Antibody mutations against a bacterial lipoyl-binding domain-containing protein

The target is a lipoyl-binding domain-containing protein from bacteria: MIELVISQEEWPAEQQVDGMVAEWKAAVGDTVKLGETILEIVVVKTNMEVPAPVSGILQEICVAKGELFKPETVLARIG

The starting antibody Fv, with its heavy and light chains each numbered sequentially, is: VH: EVQLQESGAELMKPGASVKISCKATGYSINSGLIEWIKQRPGHSLEWIGEIIPLIGTTYYNEKVKGKVTFTADASSNTAYMQLSSLTSEDSAVYYCARTGTRDEYWGQGTTLTVSS VL: DIELTQSPATLSVTPGDSVSLSCRASQSVSLALHWYQQKSHESPRLLIKYATTLFSGIPSRFSGSGSGTDFTLSINSVETEDFGVYFCQQVYTDHKTFGGGTKLDIK

This is the structural model for those sequences.
């Protein structure tokens, strides 16, 4: 089971605001492929596409569309 | 304590417009989406759509396109749904809901009656 | 639009009975199906997320199963507080859809 996170190092350095999930591009139970965009997030009006870190089944969405999250938060589980 | 408080019951005439409010307490509306759901008496729940208050993005059921407008005001921590050109088909209870990963909260419902 | 058909429309049982409620989708929704309970004069209450995941605070006598087009909500040993209407909802598409509901009545 691989956890999808966005590390502190990947976070925009000057922002003190949380990220927000704009859209999940895959549903729980779907097969995703390594590098496939599975999530879009917003940080301070900047949209970022988030790729799947592995191929597998999207087992769990841990942060729903519209919710805020901090760096290092587990966003999904793929396995 | 988290709460979604909706505005009170409305009695309206056909052709009018109404704006239903959904005030959140105990959390910021910018932390999650707000959904709106319709329930006519004796009928199932009907998803009307949702808003992401932080960025103002809205999603509407195709069946209500042009009838419904969602807005949100962070300063009052309140989401709004406006219904226009009211008909008797709009008579229903309207719920707002905050949905999320570990949390789910529903307003108490707003009864809208449209009669001539 | 994805249609959800719930059956039976009404189910009359005695407390202590175990029951299964059906939800069938007109096309696959994968695991993107939720179950709600609505008691008389109350707002809906989420029971099950994503076909099988029990929501926080929901008694373990509730369980969900299925994927694709056929889904089941099971209640093991119905209690008096369980009577009400149960709805399924698909969240696979942006235009979410609810089923017509199954009423669980006391016999």
């Amino acid at each position: 089971m691989i956890e999808l996170v966005i590390s502190q190092e990947e976070w925009p350095a000057e922002q003190q605001v949380d990220g927000m999930v704009a859209e999940w591009k895959a549903a729980v139970g779907d097969t995703v492929k390594l590098g496939e965009t599975i999530l879009e997030i917003v940080v301070v009006k900047t949209n970022m596409e988030v790729p799947a870190p592995v191929s597998g089944i999207l087992q769990e969405i841990c942060v729903a569309k519209g919710e805020l999250f901090k760096p290092e938060t587990v966003l999904a589980r793929i396995g | 304590e988290v709460q979604l408080q909706e505005s009170g019951a409305e009695l309206m005439k056909p052709g009018a417009s109404v704006k239903i409010s959904c005030k959140a307490t105990g959390y910021s509306i910018n932390s999650g989406l707000i959904e709106w759901i319709k329930q006519r008496p004796g009928h199932s729940l009907e998803w009307i759509g949702e808003i992401i208050p932080l960025i103002g993005t809205t999603y509407y059921n195709e069946k209500v396109k042009g009838k419904v407008t969602f807005t949100a005001d962070a300063s009052s921590n309140t989401a709004y749904m406006q219904l226009s050109s009211l008909t008797s088909e709009d008579s229903a209870v309207y719920y707002c809901a905050r949905t999320g990963t570990r949390d789910e909260y529903w307003g108490q419902g707003t009864t809208l009656t449209v009669s001539s | 639009d994805i249609e959800l058909t719930q059956s039976p429309a009404t189910l009359s049982v005695t407390p202590g009975d175990s029951v299964s409620l059906s939800c069938r989708a007109s096309q696959s929704v994968s695991l993107a199906l939720h179950w709600y309970q609505q008691k008389s004069h109350e707002s809906p209450r989420l029971l099950i997320k994503y076909a099988t995941t029990l929501f926080s605070g929901i008694p373990s006598r509730f369980s969900g199963s299925g994927s694709g087009t056929d889904f089941t909500l099971s209640i093991n040993s119905v209690e008096t507080e369980d009577f009400g209407v149960y709805f399924c909802q698909q969240v696979y598409t942006d235009h979410k859809t609810f089923g017509g509901g199954t009423k669980l009545d006391i016999k």

Every structure and outcome described here is a computed prediction, and none comes from a binding experiment.

The variant heavy T101P, in CDR-H3, is predicted to bind more weakly than the starting design. Threonine hydrogen-bonds to the target backbone at C62 and A64, and to target E67 through both its side chain and its own backbone. Proline rests against target C62, V63 and A64, but has neither a hydroxyl nor a backbone NH to donate. Nonpolar contact appears to be a poor substitute for these bonds, and threonine stays.

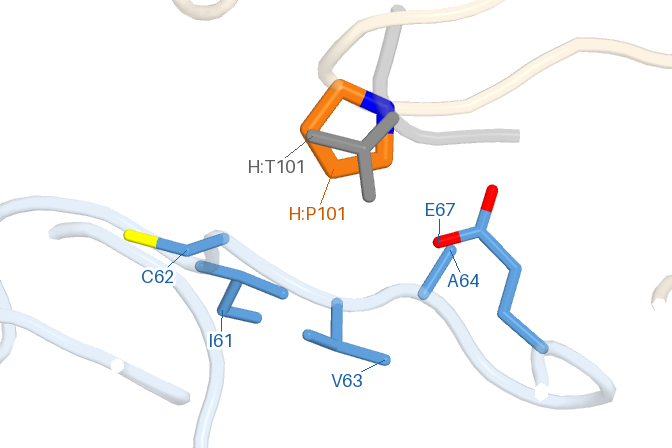
Heavy T101P beside target I61, C62, V63, A64 and E67, with the old side chain gray, the new one orange and target residues blue. Here and below, any dashes link polar atoms that lie close in one sampled model; the text counts only contacts that most of the models share.

Heavy G100W, one position earlier in the loop, ranks far lower than the parent. Glycine only grazes target A64 and E67, and with tryptophan the antibody has no reliably modelled placement on the target. The indole may be too large for the gap, or the loop may need the backbone freedom of glycine.

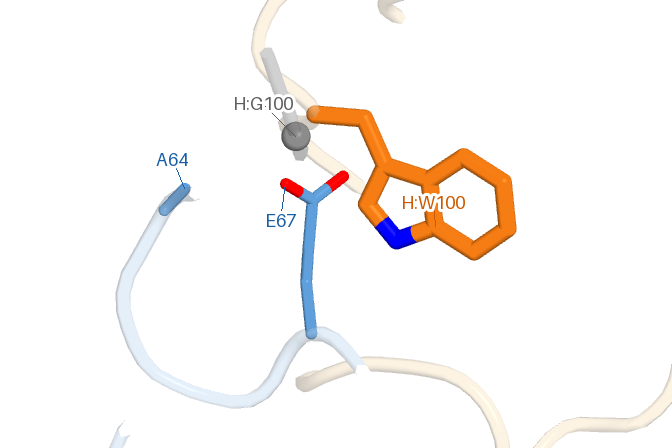
Heavy G100W with target A64 and E67.

Heavy I52R, in CDR-H2, is predicted to be very harmful. Isoleucine lies against target M20, K65 and G66, whereas the arginine variant yields no dependable model of the complex. A long, positive side chain probably suits neither the nonpolar methionine nor the like charge of the lysine.

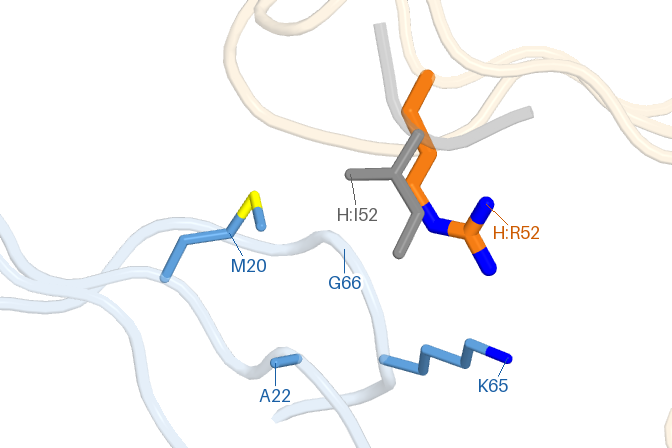
Heavy I52R with target M20, A22, K65 and G66.

With light S30D, in CDR-L1, the design ranks much lower. Serine hydrogen-bonds to target D30 and to the backbone of target V28. The variant's position on the target is uncertain, but aspartate would bring a carboxylate up to oxygens that need a hydrogen-bond donor, and repulsion is a plausible result. The starting design remains the parent.

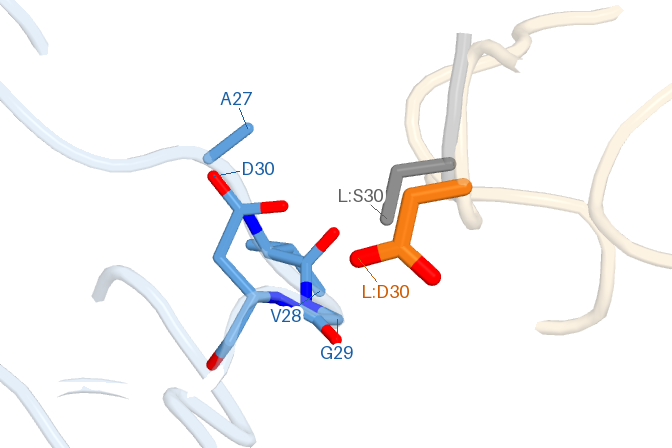
Light S30D, laid onto the parent's pose, with target A27, V28, G29 and D30.

The variant heavy I55L, in CDR-H2, is predicted to bind more tightly. Isoleucine touches only target M20, while leucine keeps that contact and also reaches target A22 and V42. The two residues are isomers, but leucine branches one carbon farther from the backbone, which seems to let it cover more of this nonpolar patch. This variant becomes the parent.

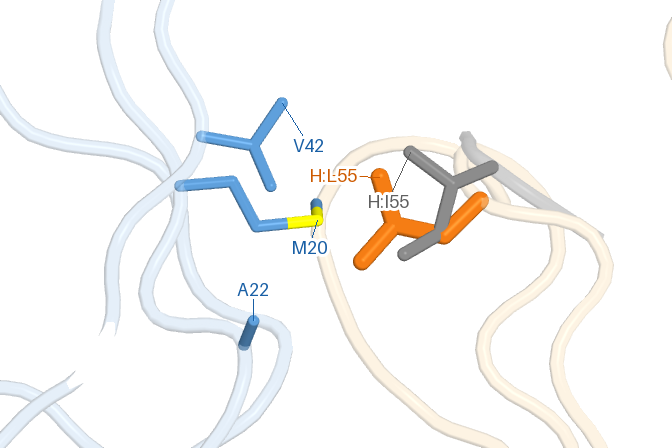
Heavy I55L with target M20, A22 and V42.

Light Y50N and light Y92N, made together, rank lower. In the parent, Y50 of CDR-L2 leans on target V28 and Y92 of CDR-L3 on target A27. Neither asparagine holds a lasting contact, and the antibody adopts a different pose. Small polar amides are probably poor replacements for aromatic rings on this nonpolar loop, although the loss cannot be divided between the two mutations. Both tyrosines stay.

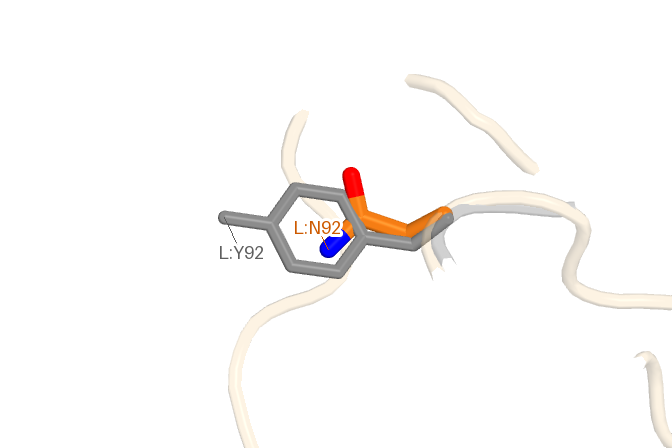
Light Y92N, with the parent laid onto the variant's pose and no target residue near enough to draw.

Light D94K, in CDR-L3, is predicted to be helpful. Aspartate places a negative charge close to target E23, whereas lysine lies along that glutamate and forms a salt bridge with it. Turning a repulsion into an attraction is the likely source of the gain. The parent now carries both heavy I55L and light D94K.

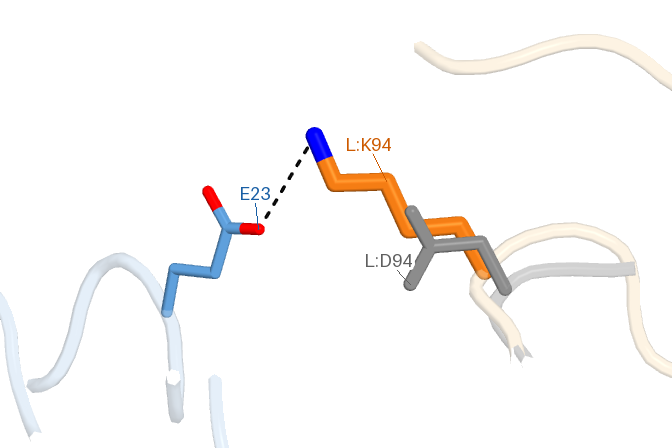
Light D94K with target E23.

Heavy L54R, in CDR-H2, is predicted to be harmless, ranking about level with the parent. Leucine contacts target M20, and arginine contacts both M20 and target L68. The hydrocarbon stem of arginine can presumably stand in for leucine, but the extra contact brings no clear benefit, and leucine is kept.

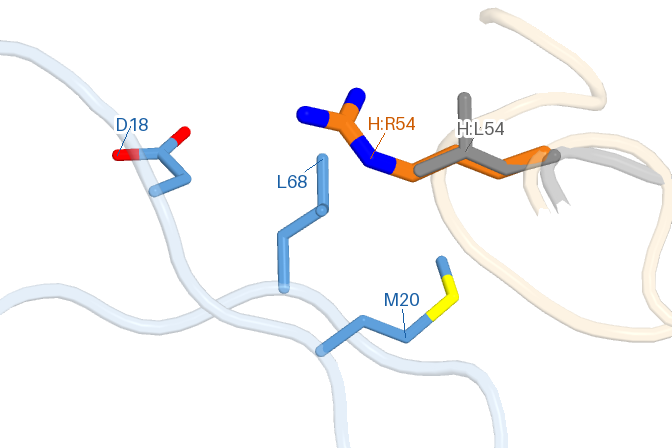
Heavy L54R with target D18, M20 and L68.

The pair heavy E50K and heavy I52P, both in CDR-H2, ranks far lower. In the parent, E50 forms a salt bridge with target K65, and I52 sits against the same lysine along with target M20 and G66. No trustworthy pose emerges for the variant. Lysine would set like charges face to face, and proline could distort the backbone and give up packing, so either mutation might be responsible. Neither is retained.

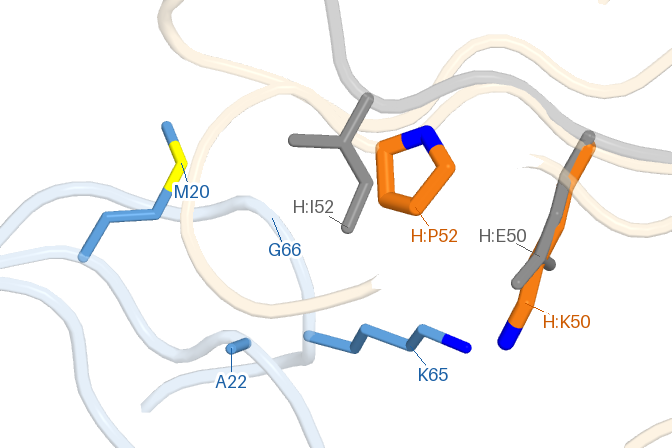
Heavy I52P and heavy E50K, laid onto the parent's pose, with target M20, A22, K65 and G66.

Combining heavy R98S with light S30K is predicted to weaken binding greatly. Heavy R98, in CDR-H3, forms a salt bridge with target E67, while light S30 now touches target G29 and still hydrogen-bonds to target D30. The variant cannot be placed with confidence. Serine at heavy 98 cannot make the salt bridge, and lysine at light 30, though opposite in charge to D30, may be too long for the site. Their separate effects are unknown, and both are dropped.

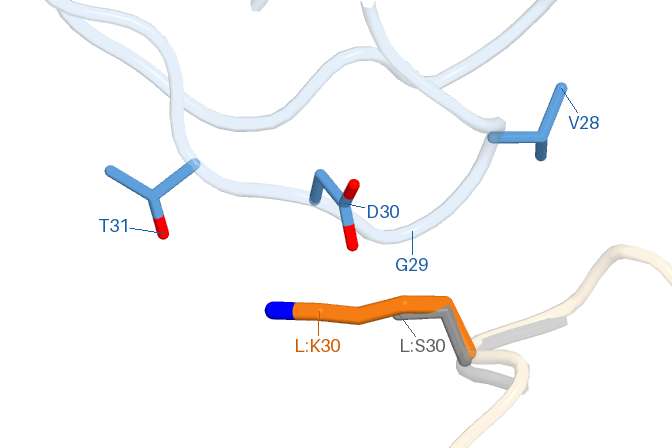
Light S30K, laid onto the parent's pose, with target V28, G29, D30 and T31.

Heavy I52Y together with light A32Y also ranks much lower. The isoleucine nestles against target M20, K65 and G66, and the alanine, in CDR-L1, just brushes target A27 and V28. With both tyrosines present, the modelled complex is unreliable. Crowding by either ring could explain this, but the pair does not reveal which, and the parent is unchanged.

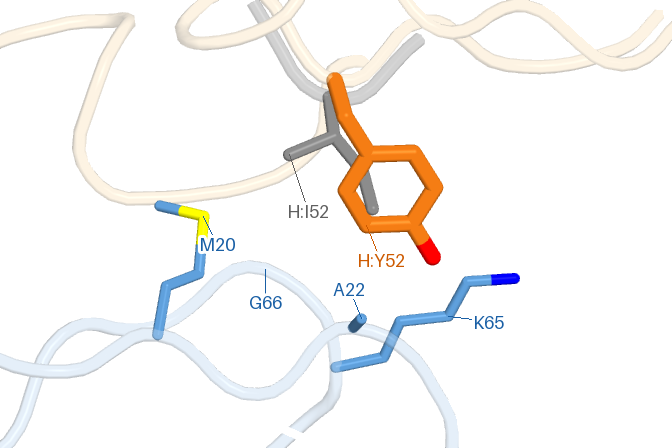
Heavy I52Y, laid onto the parent's pose, with target M20, A22, K65 and G66.

Heavy S28D, in CDR-H1, is predicted to be very harmful. Neither serine nor aspartate makes a persistent contact with the target, yet the pose shifts. The contacts do not explain so large a loss. An altered loop shape or an added negative charge near an acidic target is possible, but conjectural.

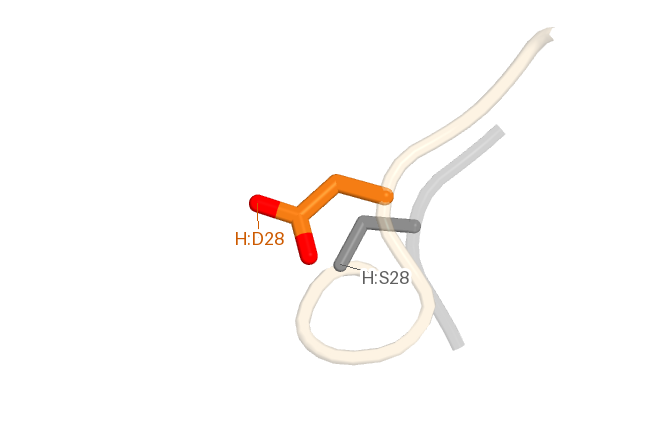
Heavy S28D, with no target residue near enough to draw.

The variant heavy I52T is predicted to bind more weakly. Threonine keeps the contact with target M20 but loses those with K65 and G66, and nearby heavy L55 no longer reaches target A22. Threonine branches as isoleucine does, but is shorter and more polar. Taken with the arginine, proline and tyrosine variants, this suggests a site fitted to a medium-sized aliphatic side chain, and isoleucine stays.

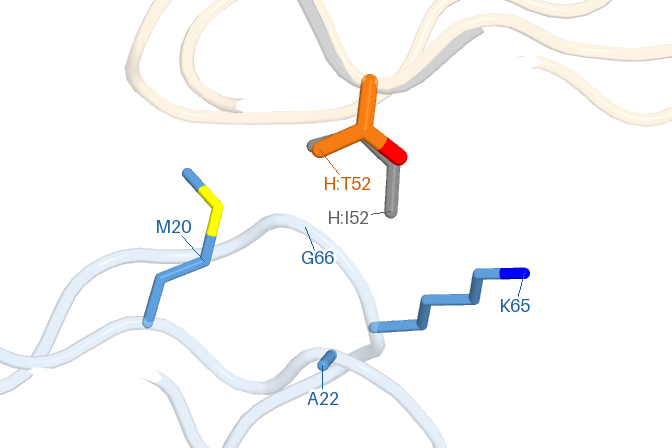
Heavy I52T with target M20, A22, K65 and G66.

Heavy E104N and light T93S together rank higher. The positions lie in CDR-H3 and CDR-L3, and neither is in regular contact with the target before or after mutation, so direct contacts do not account for the gain. Removing a negative charge may suit the acidic target, or the loops may settle differently, but neither mutation can be credited alone. Both join the parent.

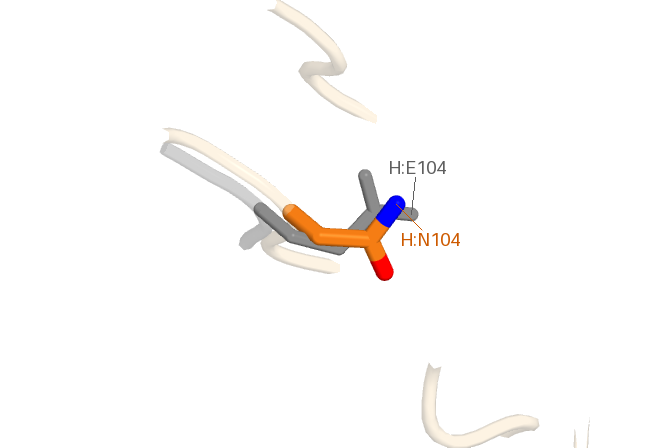
Heavy E104N, with no target residue near enough to draw.

With heavy S31V, in CDR-H1, the design ranks lower. Serine skims target G66, E67 and L68, while valine skims only G66 and L68, and heavy I52 loses its contact with target M20. The branched side chain may disturb the fit of the neighbouring loop, so serine is retained.

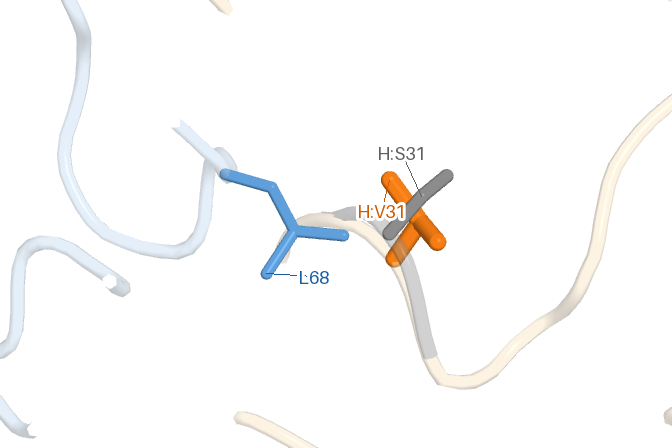
Heavy S31V with target L68.

The best design overall carries heavy I55L, heavy E104N, light T93S and light D94K. It ranks far higher than the starting design and has a confidently predicted interface. Its sequence is: VH: EVQLQESGAELMKPGASVKISCKATGYSINSGLIEWIKQRPGHSLEWIGEIIPLLGTTYYNEKVKGKVTFTADASSNTAYMQLSSLTSEDSAVYYCARTGTRDNYWGQGTTLTVSS VL: DIELTQSPATLSVTPGDSVSLSCRASQSVSLALHWYQQKSHESPRLLIKYATTLFSGIPSRFSGSGSGTDFTLSINSVETEDFGVYFCQQVYSKHKTFGGGTKLDIK

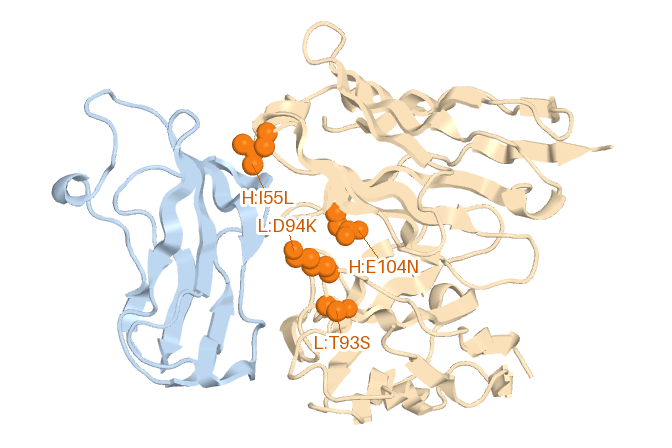
The final complex, with the target pale blue, the antibody pale orange and the side chains that differ from the start as orange spheres.

On the heavy chain, the predictions favor aliphatic side chains over the target's nonpolar patch: isoleucine at 52 against M20, K65 and G66, and leucine at 55 across M20, A22 and V42. Heavy 54 accepts leucine or arginine. Target K65 is met by the charge of heavy E50 and the hydrocarbon of heavy L33, while heavy G32 bonds backbone to backbone with target G66. Heavy 101 favors a hydrogen-bond donor such as threonine for target C62, A64 and E67. The salt bridge from heavy R98 to E67 is not seen in the final model, where heavy D103 holds a like charge near that glutamate, so the need for R98 is unsettled.

On the light chain, the predictions favor a positive charge at 94 opposite target E23 and a small, neutral donor at 30 beside target D30. Light Y92, Y50 and L31 supply nonpolar cover for the target stretch from A27 to G29, with L31 also bonding backbone to backbone with V28.

The predictions weigh against tryptophan at heavy 100, proline at heavy 101, valine at heavy 31, arginine or threonine at heavy 52, and exchanging both light-chain contact tyrosines for asparagine. They also disfavor aspartate next to the target's acidic residues, as at light 30 and 94, and at heavy 28, even though that position makes no lasting contact.